Engineer: The target is a DUF2605 domain-containing protein from an unclassified Spirulina: MRSPEPSELVPALLEPLLDDFLYWFGQSIDRLETAPLAFMDAAEQQQLLQSIQTAVQEVRSAKALLQATGVGVAPETLATWHHWVMQGWHVAQQQRSAESASGDDNIQQQ

The starting nanobody binder, numbered sequentially along its chain, is: QVQLVESGGGLVQAGGSLRLSCAASGITIRTALMGWYRQAPGKERELVAGIYVIVGLTYYADSVKGRFTISRDNAKNTVYLQMNSLKPEDTAVYYCAALDRRSERPDYWGQGTQVTVSS

Structure prediction before any mutation:
Amino acid sequence: MRSPEPSELVPALLEPLLDDFLYWFGQSIDRLETAPLAFMDAAEQQQLLQSIQTAVQEVRSAKALLQATGVGVAPETLATWHHWVMQGWHVAQQQRSAESASGDDNIQQQ
Amino acid sequence: QVQLVESGGGLVQAGGSLRLSCAASGITIRTALMGWYRQAPGKERELVAGIYVIVGLTYYADSVKGRFTISRDNAKNTVYLQMNSLKPEDTAVYYCAALDRRSERPDYWGQGTQVTVSS
Repeated sequence: MRSPEPSELVPALLEPLLDDFLYWFGQSIDRLETAPLAFMDAAEQQQLLQSIQTAVQEVRSAKALLQATGVGVAPETLATWHHWVMQGWHVAQQQRSAESASGDDNIQQQ
Repeated sequence: QVQLVESGGGLVQAGGSLRLSCAASGITIRTALMGWYRQAPGKERELVAGIYVIVGLTYYADSVKGRFTISRDNAKNTVYLQMNSLKPEDTAVYYCAALDRRSERPDYWGQGTQVTVSS
């Protein structure tokens, strides 16, 4: 019998991680689809959206495979998905910074 | 209440090293995505490094790869940024940030710590 693959040793940690990727990707996709962002070139925004949409499909496929067979995900692939999460988070921060700069004159409270 | 408290900033000569710390309370870092951002005067805030703590996945901006290392200590609920081979362009306020899908806010930020690299 062959020794277990390293990715097979982490299924209990891996599935929650894949679910987290899908959650954060969903937040990023919602942001990128809702409206053109003033701080991004339109082509850059579309490219980032497409990259994250592709990552969603990859994560869904990896999750299905993990559930069906126990086969895990290569570390390099996890790092790529993590990179896209970080890019989405950065866009969210840029949006909040732009909104704070334009909204500083709010003197009303509800 | 969530707090992120950075420390370890200061003045250092080019080529030197500093280690930043970010102590968290009110959340556990273990299930969070933790990051370091920096902002130099007159520039936009820049994502520098990130770590998905539970599995140890790391991210680095190209400008710091090979020089900076992000790490964590779950027992102390703290993340670190080891900064080696510092350059004057690394001069900035460094902010710790946290993203946690279970939190009521999209993210949390520390107050920042100044890093100044003299030539």

Analyst: All structures and binding changes here are computed predictions, not measurements.

Engineer: The first trial is Tyr59Thr in the binder's CDR2. Tyr59 packs against target His83 and Met86 and hydrogen-bonds to Gln87. Is this affinity-enhancing, affinity-reducing or neutral?

Analyst: Affinity-reducing, by prediction, so the starting sequence remains the working design. Thr59 touches only target His82, and binder Leu47 loses target His90. Threonine is probably too short to cover the helical surface the ring reaches.

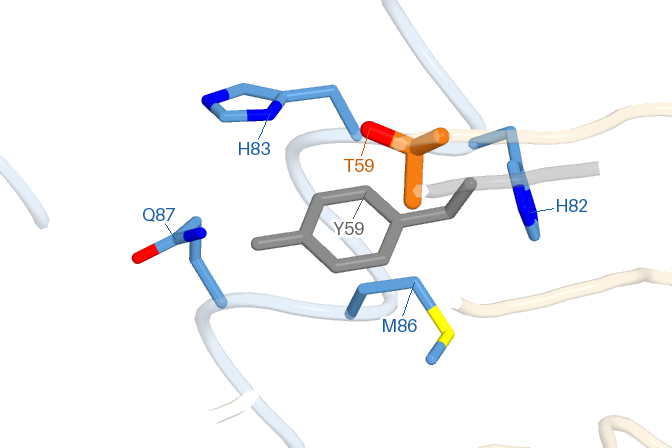
Tyr59Thr near target His82, His83, Met86 and Gln87, with the old side chain gray, the new one orange and target residues blue. These views use one predicted model apiece and draw its polar contacts as dashes; the text goes by what most predictions agree on, which may be fewer bonds.

Engineer: In CDR3, Asp107 packs on and hydrogen-bonds to target Trp89, and forms a salt bridge with Arg96. Suppose I claim Asp107Glu binds better. Do you agree?

Analyst: I agree, it is predicted to bind better, and it joins the working design. Glu107 keeps the salt bridge and hydrogen-bonds to target Gln93 instead of Trp89. Elsewhere, binder Tyr37 and Leu47 gain hydrogen bonds and Arg102 pairs with target Asp20, though other contacts lapse. The extra methylene may let the charge reach its partner while the binder seats more comfortably.

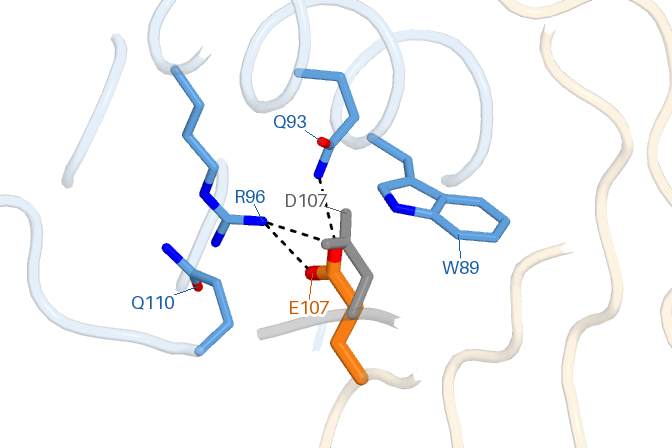
Asp107Glu with target Trp89, Gln93, Arg96 and Gln110.

Engineer: In CDR2, Val53 has no steady target contact and Ile54 grazes target Leu13. After Val53Ile/Ile54Arg, does the binder bind more or less avidly?

Analyst: Much less avidly, the model suggests, so both are dropped. Neither new residue holds a steady contact, and the hydrogen bonds from binder Tyr37 to target Trp89 and binder Leu47 to target His90 disappear. This trial cannot separate the two substitutions.

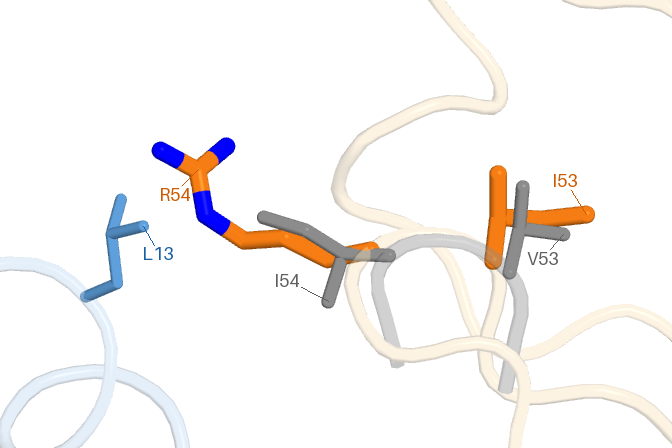
Val53Ile/Ile54Arg with target Leu13.

Engineer: Would Gly35Val/Tyr59Trp lose grip on the target? Gly35, in CDR1, only brushes target Trp89, while Tyr59 contacts His83, Met86 and Gln87.

Analyst: No, its predicted grip stays about the same, and the working design stands. Val35 packs on target Met86 and Trp89. Trp59 covers target His82, His83 and Met86 and hydrogen-bonds to His83. Losses elsewhere, including binder Leu33's contact with target Trp24, may offset the added packing.

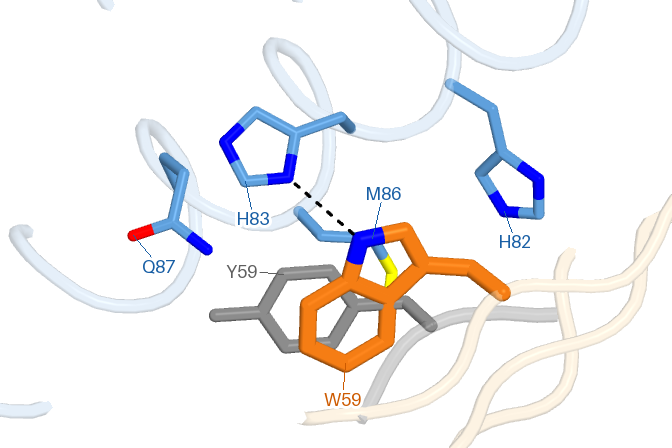
Tyr59Trp with target His82, His83, Met86 and Gln87.

Engineer: What do you predict for target engagement with Ile54Arg alone, replacing that light touch on target Leu13?

Analyst: Probably much weaker engagement, so it is set aside. Arg54 still just grazes Leu13, and binder Leu47 loses its hydrogen bond. The contacts explain little, though a long charged side chain may suit this hydrophobic neighborhood poorly. This substitution could account for the earlier pair's decline.

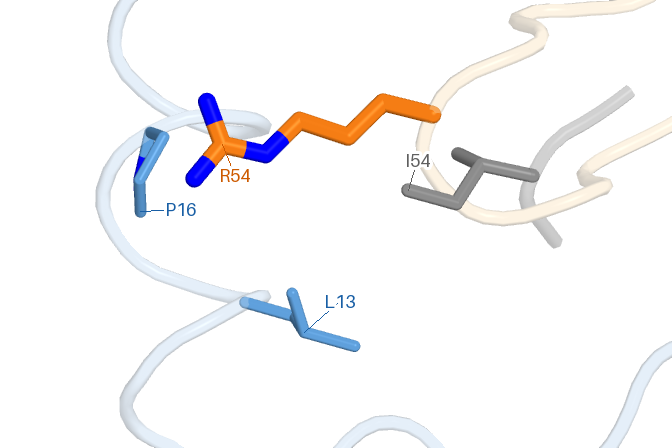
Ile54Arg with target Leu13 and Pro16.

Engineer: Leu99 in CDR3 packs against target Trp24 and Trp89. How does Leu99Ala alter the interaction?

Analyst: The predicted interaction is diminished, and Leu99 stays. Ala99 touches only Trp89, the binder shifts, and its Leu33 and Tyr37 lose packing on target Met86 and Trp89, respectively. Leucine likely bridges two tryptophans on separate helices, a span that one methyl group cannot cover.

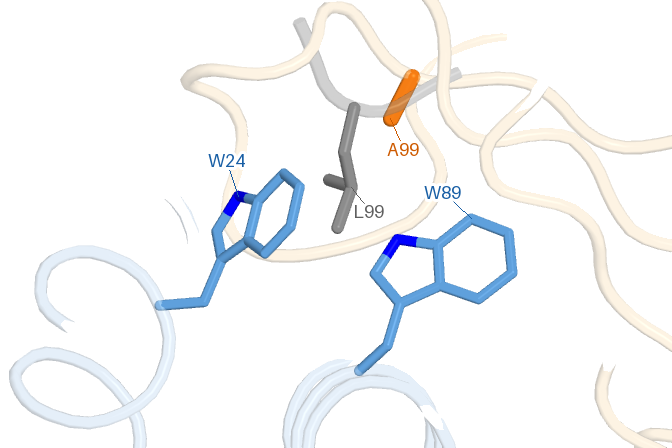
Leu99Ala with target Trp24 and Trp89.

Engineer: How would you classify Tyr59Trp by itself, replacing the ring that contacts target His83, Met86 and Gln87?

Analyst: Neutral in the prediction, so tyrosine is retained. Trp59 adds target His82 and trades the Gln87 hydrogen bond for one to His83. Given the threonine result, a broad aromatic face seems to matter more than that particular bond.

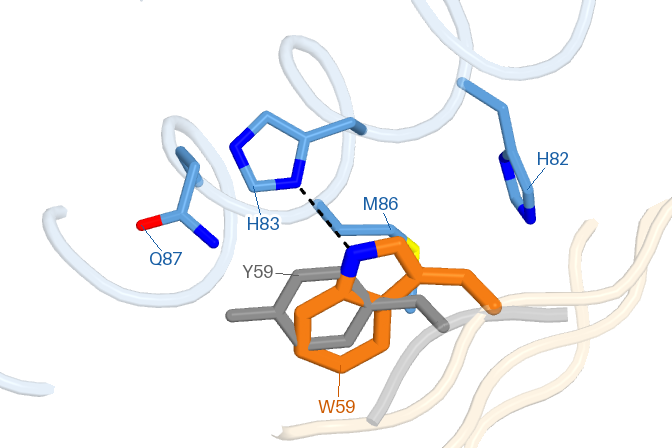
Tyr59Trp with target His82, His83, Met86 and Gln87.

Engineer: Leu99 spans the target's Trp24 and Trp89, and binder Asp100 skims Trp24. Would you agree that Leu99Phe/Asp100Thr is a better binder?

Analyst: I disagree; it is predicted to bind far worse and is discarded. The model finds no reliable placement, so there are no new contacts to read. A rigid ring might crowd the tryptophans, but the loss of Asp100 could also matter.

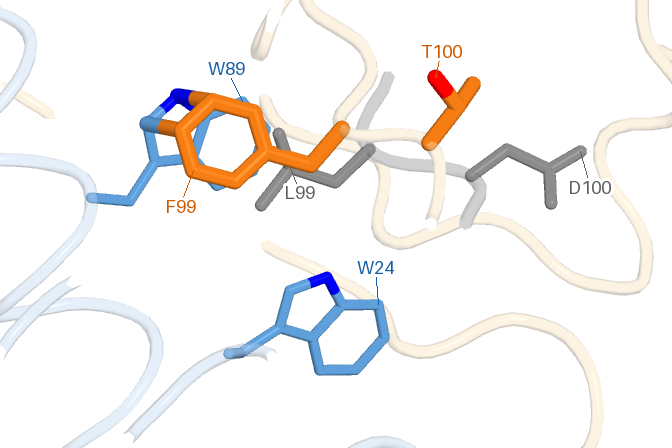
Leu99Phe/Asp100Thr with target Trp24 and Trp89.

Engineer: Ile54Val shortens the side chain that grazes target Leu13. Is binding more or less avid?

Analyst: Apparently neither; predicted binding is about unchanged, and Ile54 stays. Val54 has no steady contact, while binder Tyr52 and Val55 gain packing on target Asp20 and Leu17. This position seems to accept a smaller hydrophobic residue far more readily than arginine.

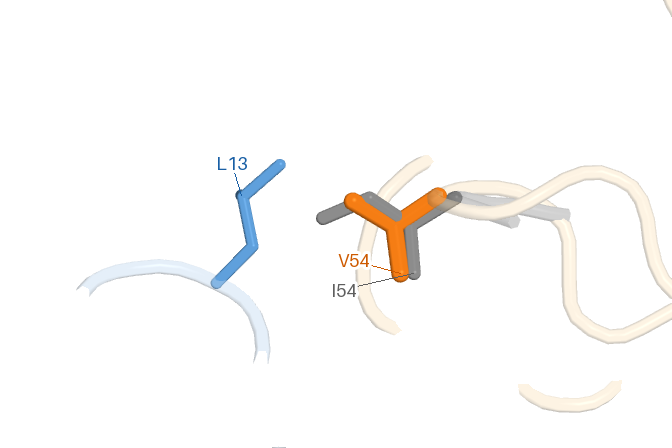
Ile54Val with target Leu13.

Engineer: In CDR2, Tyr52 packs on target Leu17, Phe21 and His82 and hydrogen-bonds to Asp20. Binder Leu57 lies against target Leu78, Ala79 and His82. Would Tyr52Phe/Leu57Ile lose grip?

Analyst: Yes, its predicted grip loosens greatly, and the pair is dropped. No dependable bound arrangement emerges. One substitution removes a hydroxyl and the other moves a branch toward the backbone, and their effects cannot be separated here.

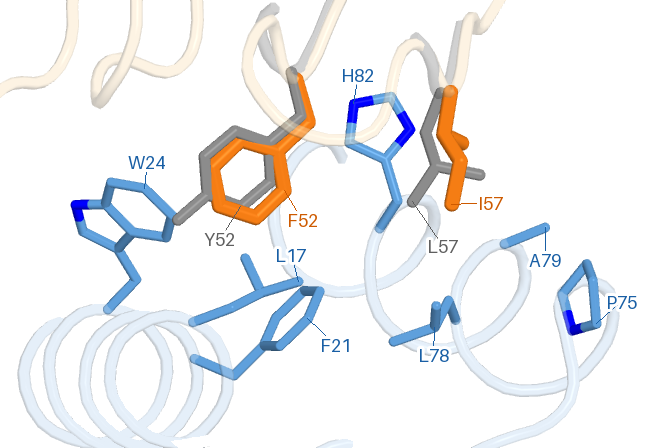
Tyr52Phe/Leu57Ile with target Leu17, Phe21, Trp24, Pro75, Leu78, Ala79 and His82.

Engineer: Tyr52Phe/Pro106Tyr changes that same tyrosine along with a CDR3 proline resting on target Trp24. What follows for engagement?

Analyst: Stronger engagement is predicted, and both enter the working design. Phe52 keeps target Leu17, Phe21 and His82 without the Asp20 hydrogen bond, while Tyr106 packs on target Tyr23. That aromatic contact may help, but neither substitution can take sole credit. Since Phe52 is tolerated here, suspicion for the previous result leans toward Leu57Ile.

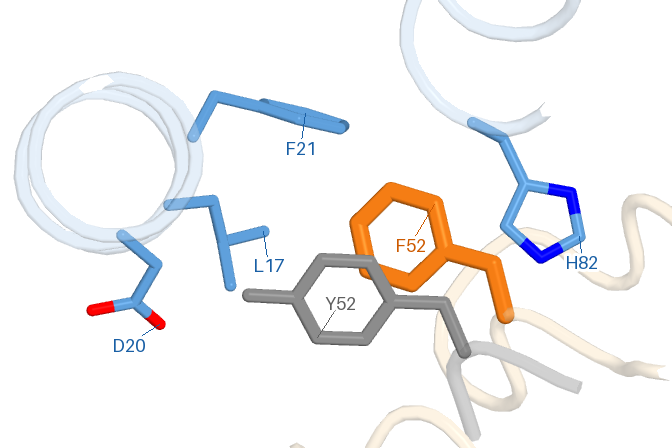
Tyr52Phe with target Leu17, Asp20, Phe21 and His82.

Engineer: In this working design, Ile54 packs on target Leu9. How does Ile54Arg alter the interaction now?

Analyst: The modelled interaction is greatly diminished, so Ile54 remains. Arg54 forms a salt bridge with target Asp20, but the Leu9 contact goes, as does binder Leu57's contact with target Ala79. An exposed charge pair apparently cannot compensate for putting arginine at a hydrophobic site.

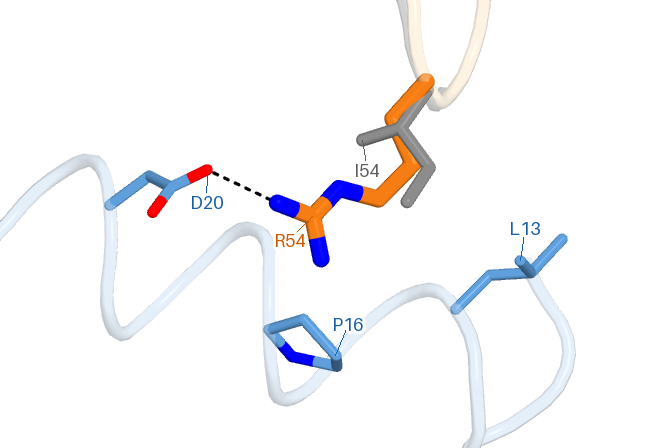
Ile54Arg with target Leu13, Pro16 and Asp20, the old binder laid onto the new pose.

Engineer: Tyr59 still contacts target His83, Met86 and Gln87. Is Tyr59Trp enhancing, reducing or neutral in this background?

Analyst: Neutral by prediction, leaving the working design as it is. Trp59 again adds target His82 and hydrogen-bonds to His83, while contacts elsewhere come and go. Either aromatic appears to cover this patch adequately.

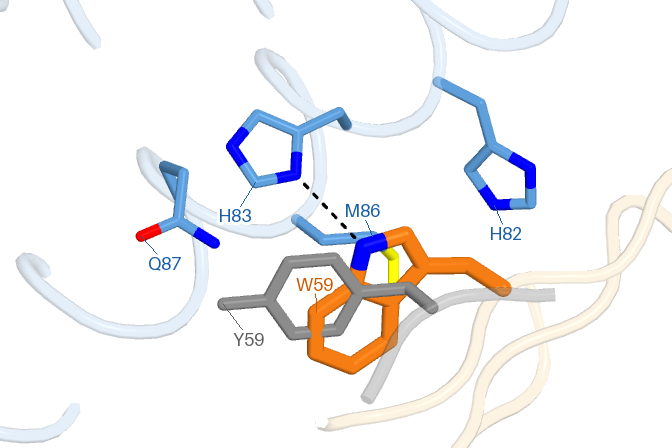
Tyr59Trp with target His82, His83, Met86 and Gln87.

Engineer: Ile51 in CDR2 makes only glancing contact with target His82. If I claim Ile51Asn binds better, do you agree?

Analyst: No, it is expected to bind far worse and is not kept. Asn51 touches His82 just as lightly, but binder Tyr59 loses its bond to target Gln87, and binder Arg101 its packing on target Asp20 and Trp24. This isoleucine usually faces a nanobody's core, so a polar replacement may unsettle the support for CDR2.

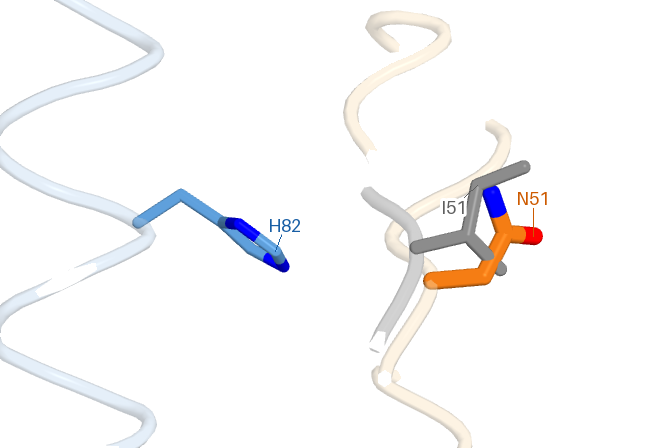
Ile51Asn with target His82.

Engineer: Gly50 in CDR2 brushes target His82 and Met86, and Leu99 packs on the target's two tryptophans. Is binding more or less avid after Gly50Ile/Leu99Met?

Analyst: Far less avid, by prediction, and neither is adopted. The binder has no convincing placement. There may be no room for isoleucine at 50, or flexible methionine may fit the tryptophans poorly.

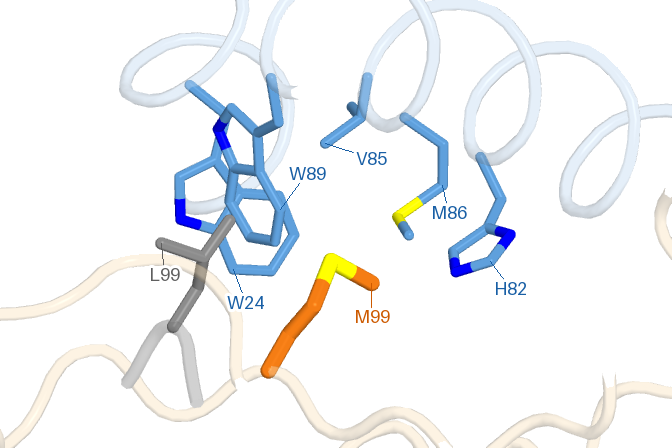
Leu99Met with target Trp24, His82, Val85, Met86 and Trp89.

Engineer: Ser103 in CDR3 has no lasting contact with the target. Would Ser103Gly lose grip?

Analyst: No, its predicted grip tightens, and it joins the working design. Gly103 makes no steady contact either, but binder Arg101 regains a hydrogen bond to the backbone of target Asp19, and binder Ile54 packs on target Leu17. Glycine may let the loop turn more favorably, even though binder Asp100 now approaches the like-charged target Asp20.

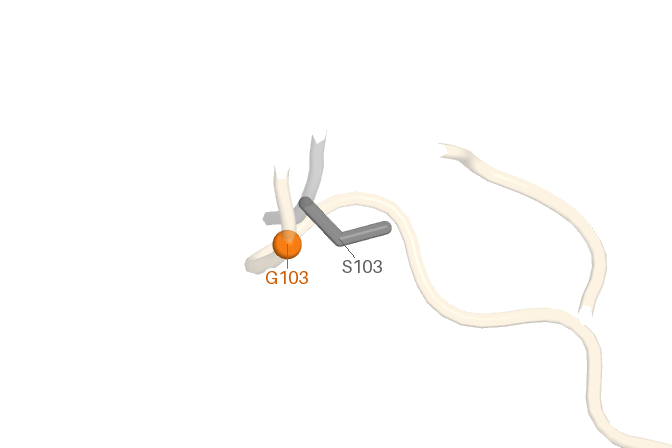
Ser103Gly, with no target residue close enough to be drawn.

Engineer: Gly103 sits clear of the target, while Tyr106 packs on target Tyr23 and Trp24. What do you predict for Gly103Arg/Tyr106Pro?

Analyst: Probably much weaker engagement, so Gly103 and Tyr106 stay. Arg103 finds no steady partner, Pro106 touches only Trp24, and the binder shifts, losing its Tyr37 bond to target Trp89. Reduced loop freedom and lost aromatic packing are both plausible causes.

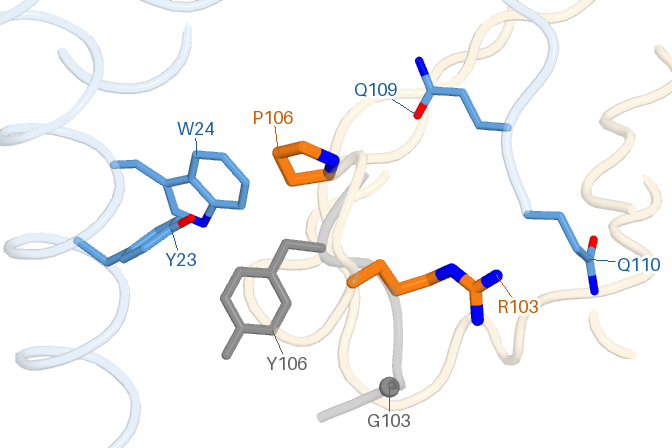
Gly103Arg/Tyr106Pro with target Tyr23, Trp24, Gln109 and Gln110.

Engineer: Leu99 lies against target Trp24 and Trp89, and Arg105 in CDR3 against target Gln110. How does Leu99Trp/Arg105Phe alter the interaction?

Analyst: It is sharply diminished in the model, and both are dropped. No trustworthy complex is predicted. Tryptophan could overfill the space at 99, though removing Arg105's charge may contribute.

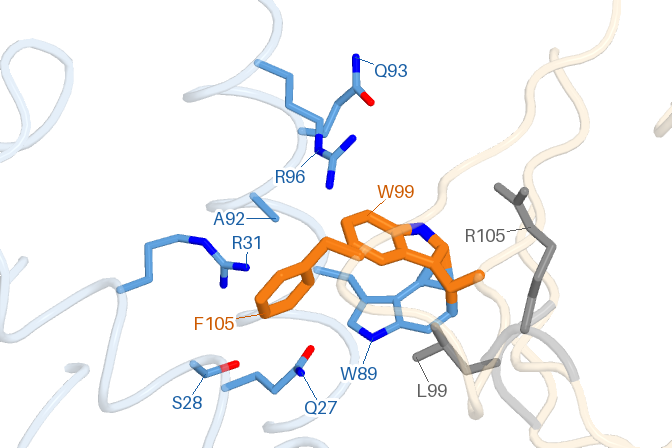
Leu99Trp/Arg105Phe with target Gln27, Ser28, Arg31, Trp89, Ala92, Gln93 and Arg96.

Engineer: How would you classify Gly50Asp/Arg105Tyr? Gly50 skims target His82 and Met86, and Arg105 contacts target Gln110.

Analyst: Strongly affinity-reducing, by prediction, so the working design is unchanged. The binder's position is again uncertain. Burying a carboxylate near Met86 could be costly, but the substitution at 105 may matter too.

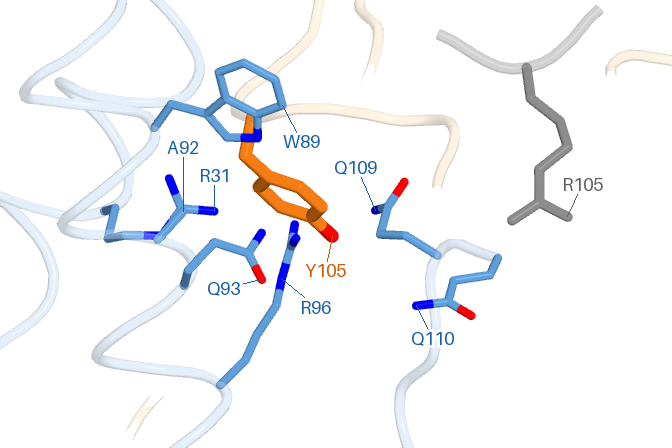
Arg105Tyr with target Arg31, Trp89, Ala92, Gln93, Arg96, Gln109 and Gln110, the variant laid onto the earlier design's pose.

Engineer: Which design comes out best overall?

Analyst: The one carrying Tyr52Phe/Ser103Gly/Pro106Tyr/Asp107Glu. It is predicted to bind far better than the start, with a confidently modelled interface. Its sequence is: QVQLVESGGGLVQAGGSLRLSCAASGITIRTALMGWYRQAPGKERELVAGIFVIVGLTYYADSVKGRFTISRDNAKNTVYLQMNSLKPEDTAVYYCAALDRRGERYEYWGQGTQVTVSS

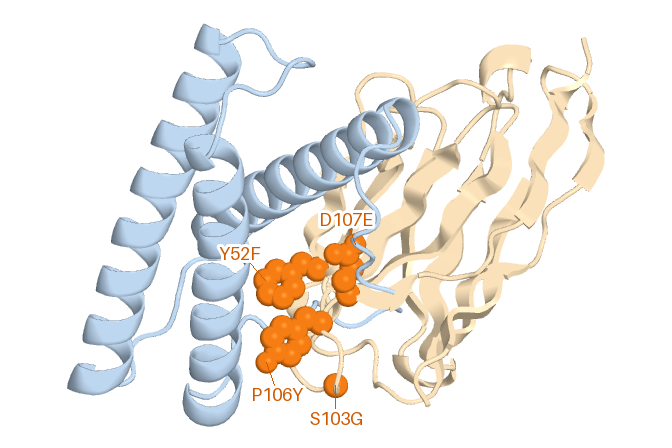
The whole final complex, with the target pale blue, the binder pale orange and side chains that differ from the start as orange spheres.

Engineer: What does this target want from a binder?

Analyst: The predictions favor hydrophobic coverage of its helices, edged with charge pairs. Binder Leu99 bridges target Trp24 and Trp89, while binder Leu33, Tyr37 and Leu47 line the helix bearing Met86 and Trp89. Position 59 favors tyrosine or tryptophan over target His83 and Met86. Binder Phe52, Ile54 and Leu57 supply nonpolar surfaces for target Phe21, Leu17 and Leu78, and binder Tyr106 covers target Tyr23 and Trp24. At the edges, glutamate at 107 meets target Arg96, and arginines at 101 and 102 meet target Asp20. Glycine at 103 seems to help through loop shape.

The predictions argue against arginine at 54, asparagine at 51, threonine at 59 and alanine at 99. Larger residues at 99, side chains at 50, isoleucine at 57 and aromatics at 105 also warrant caution, though each appears only in paired substitutions.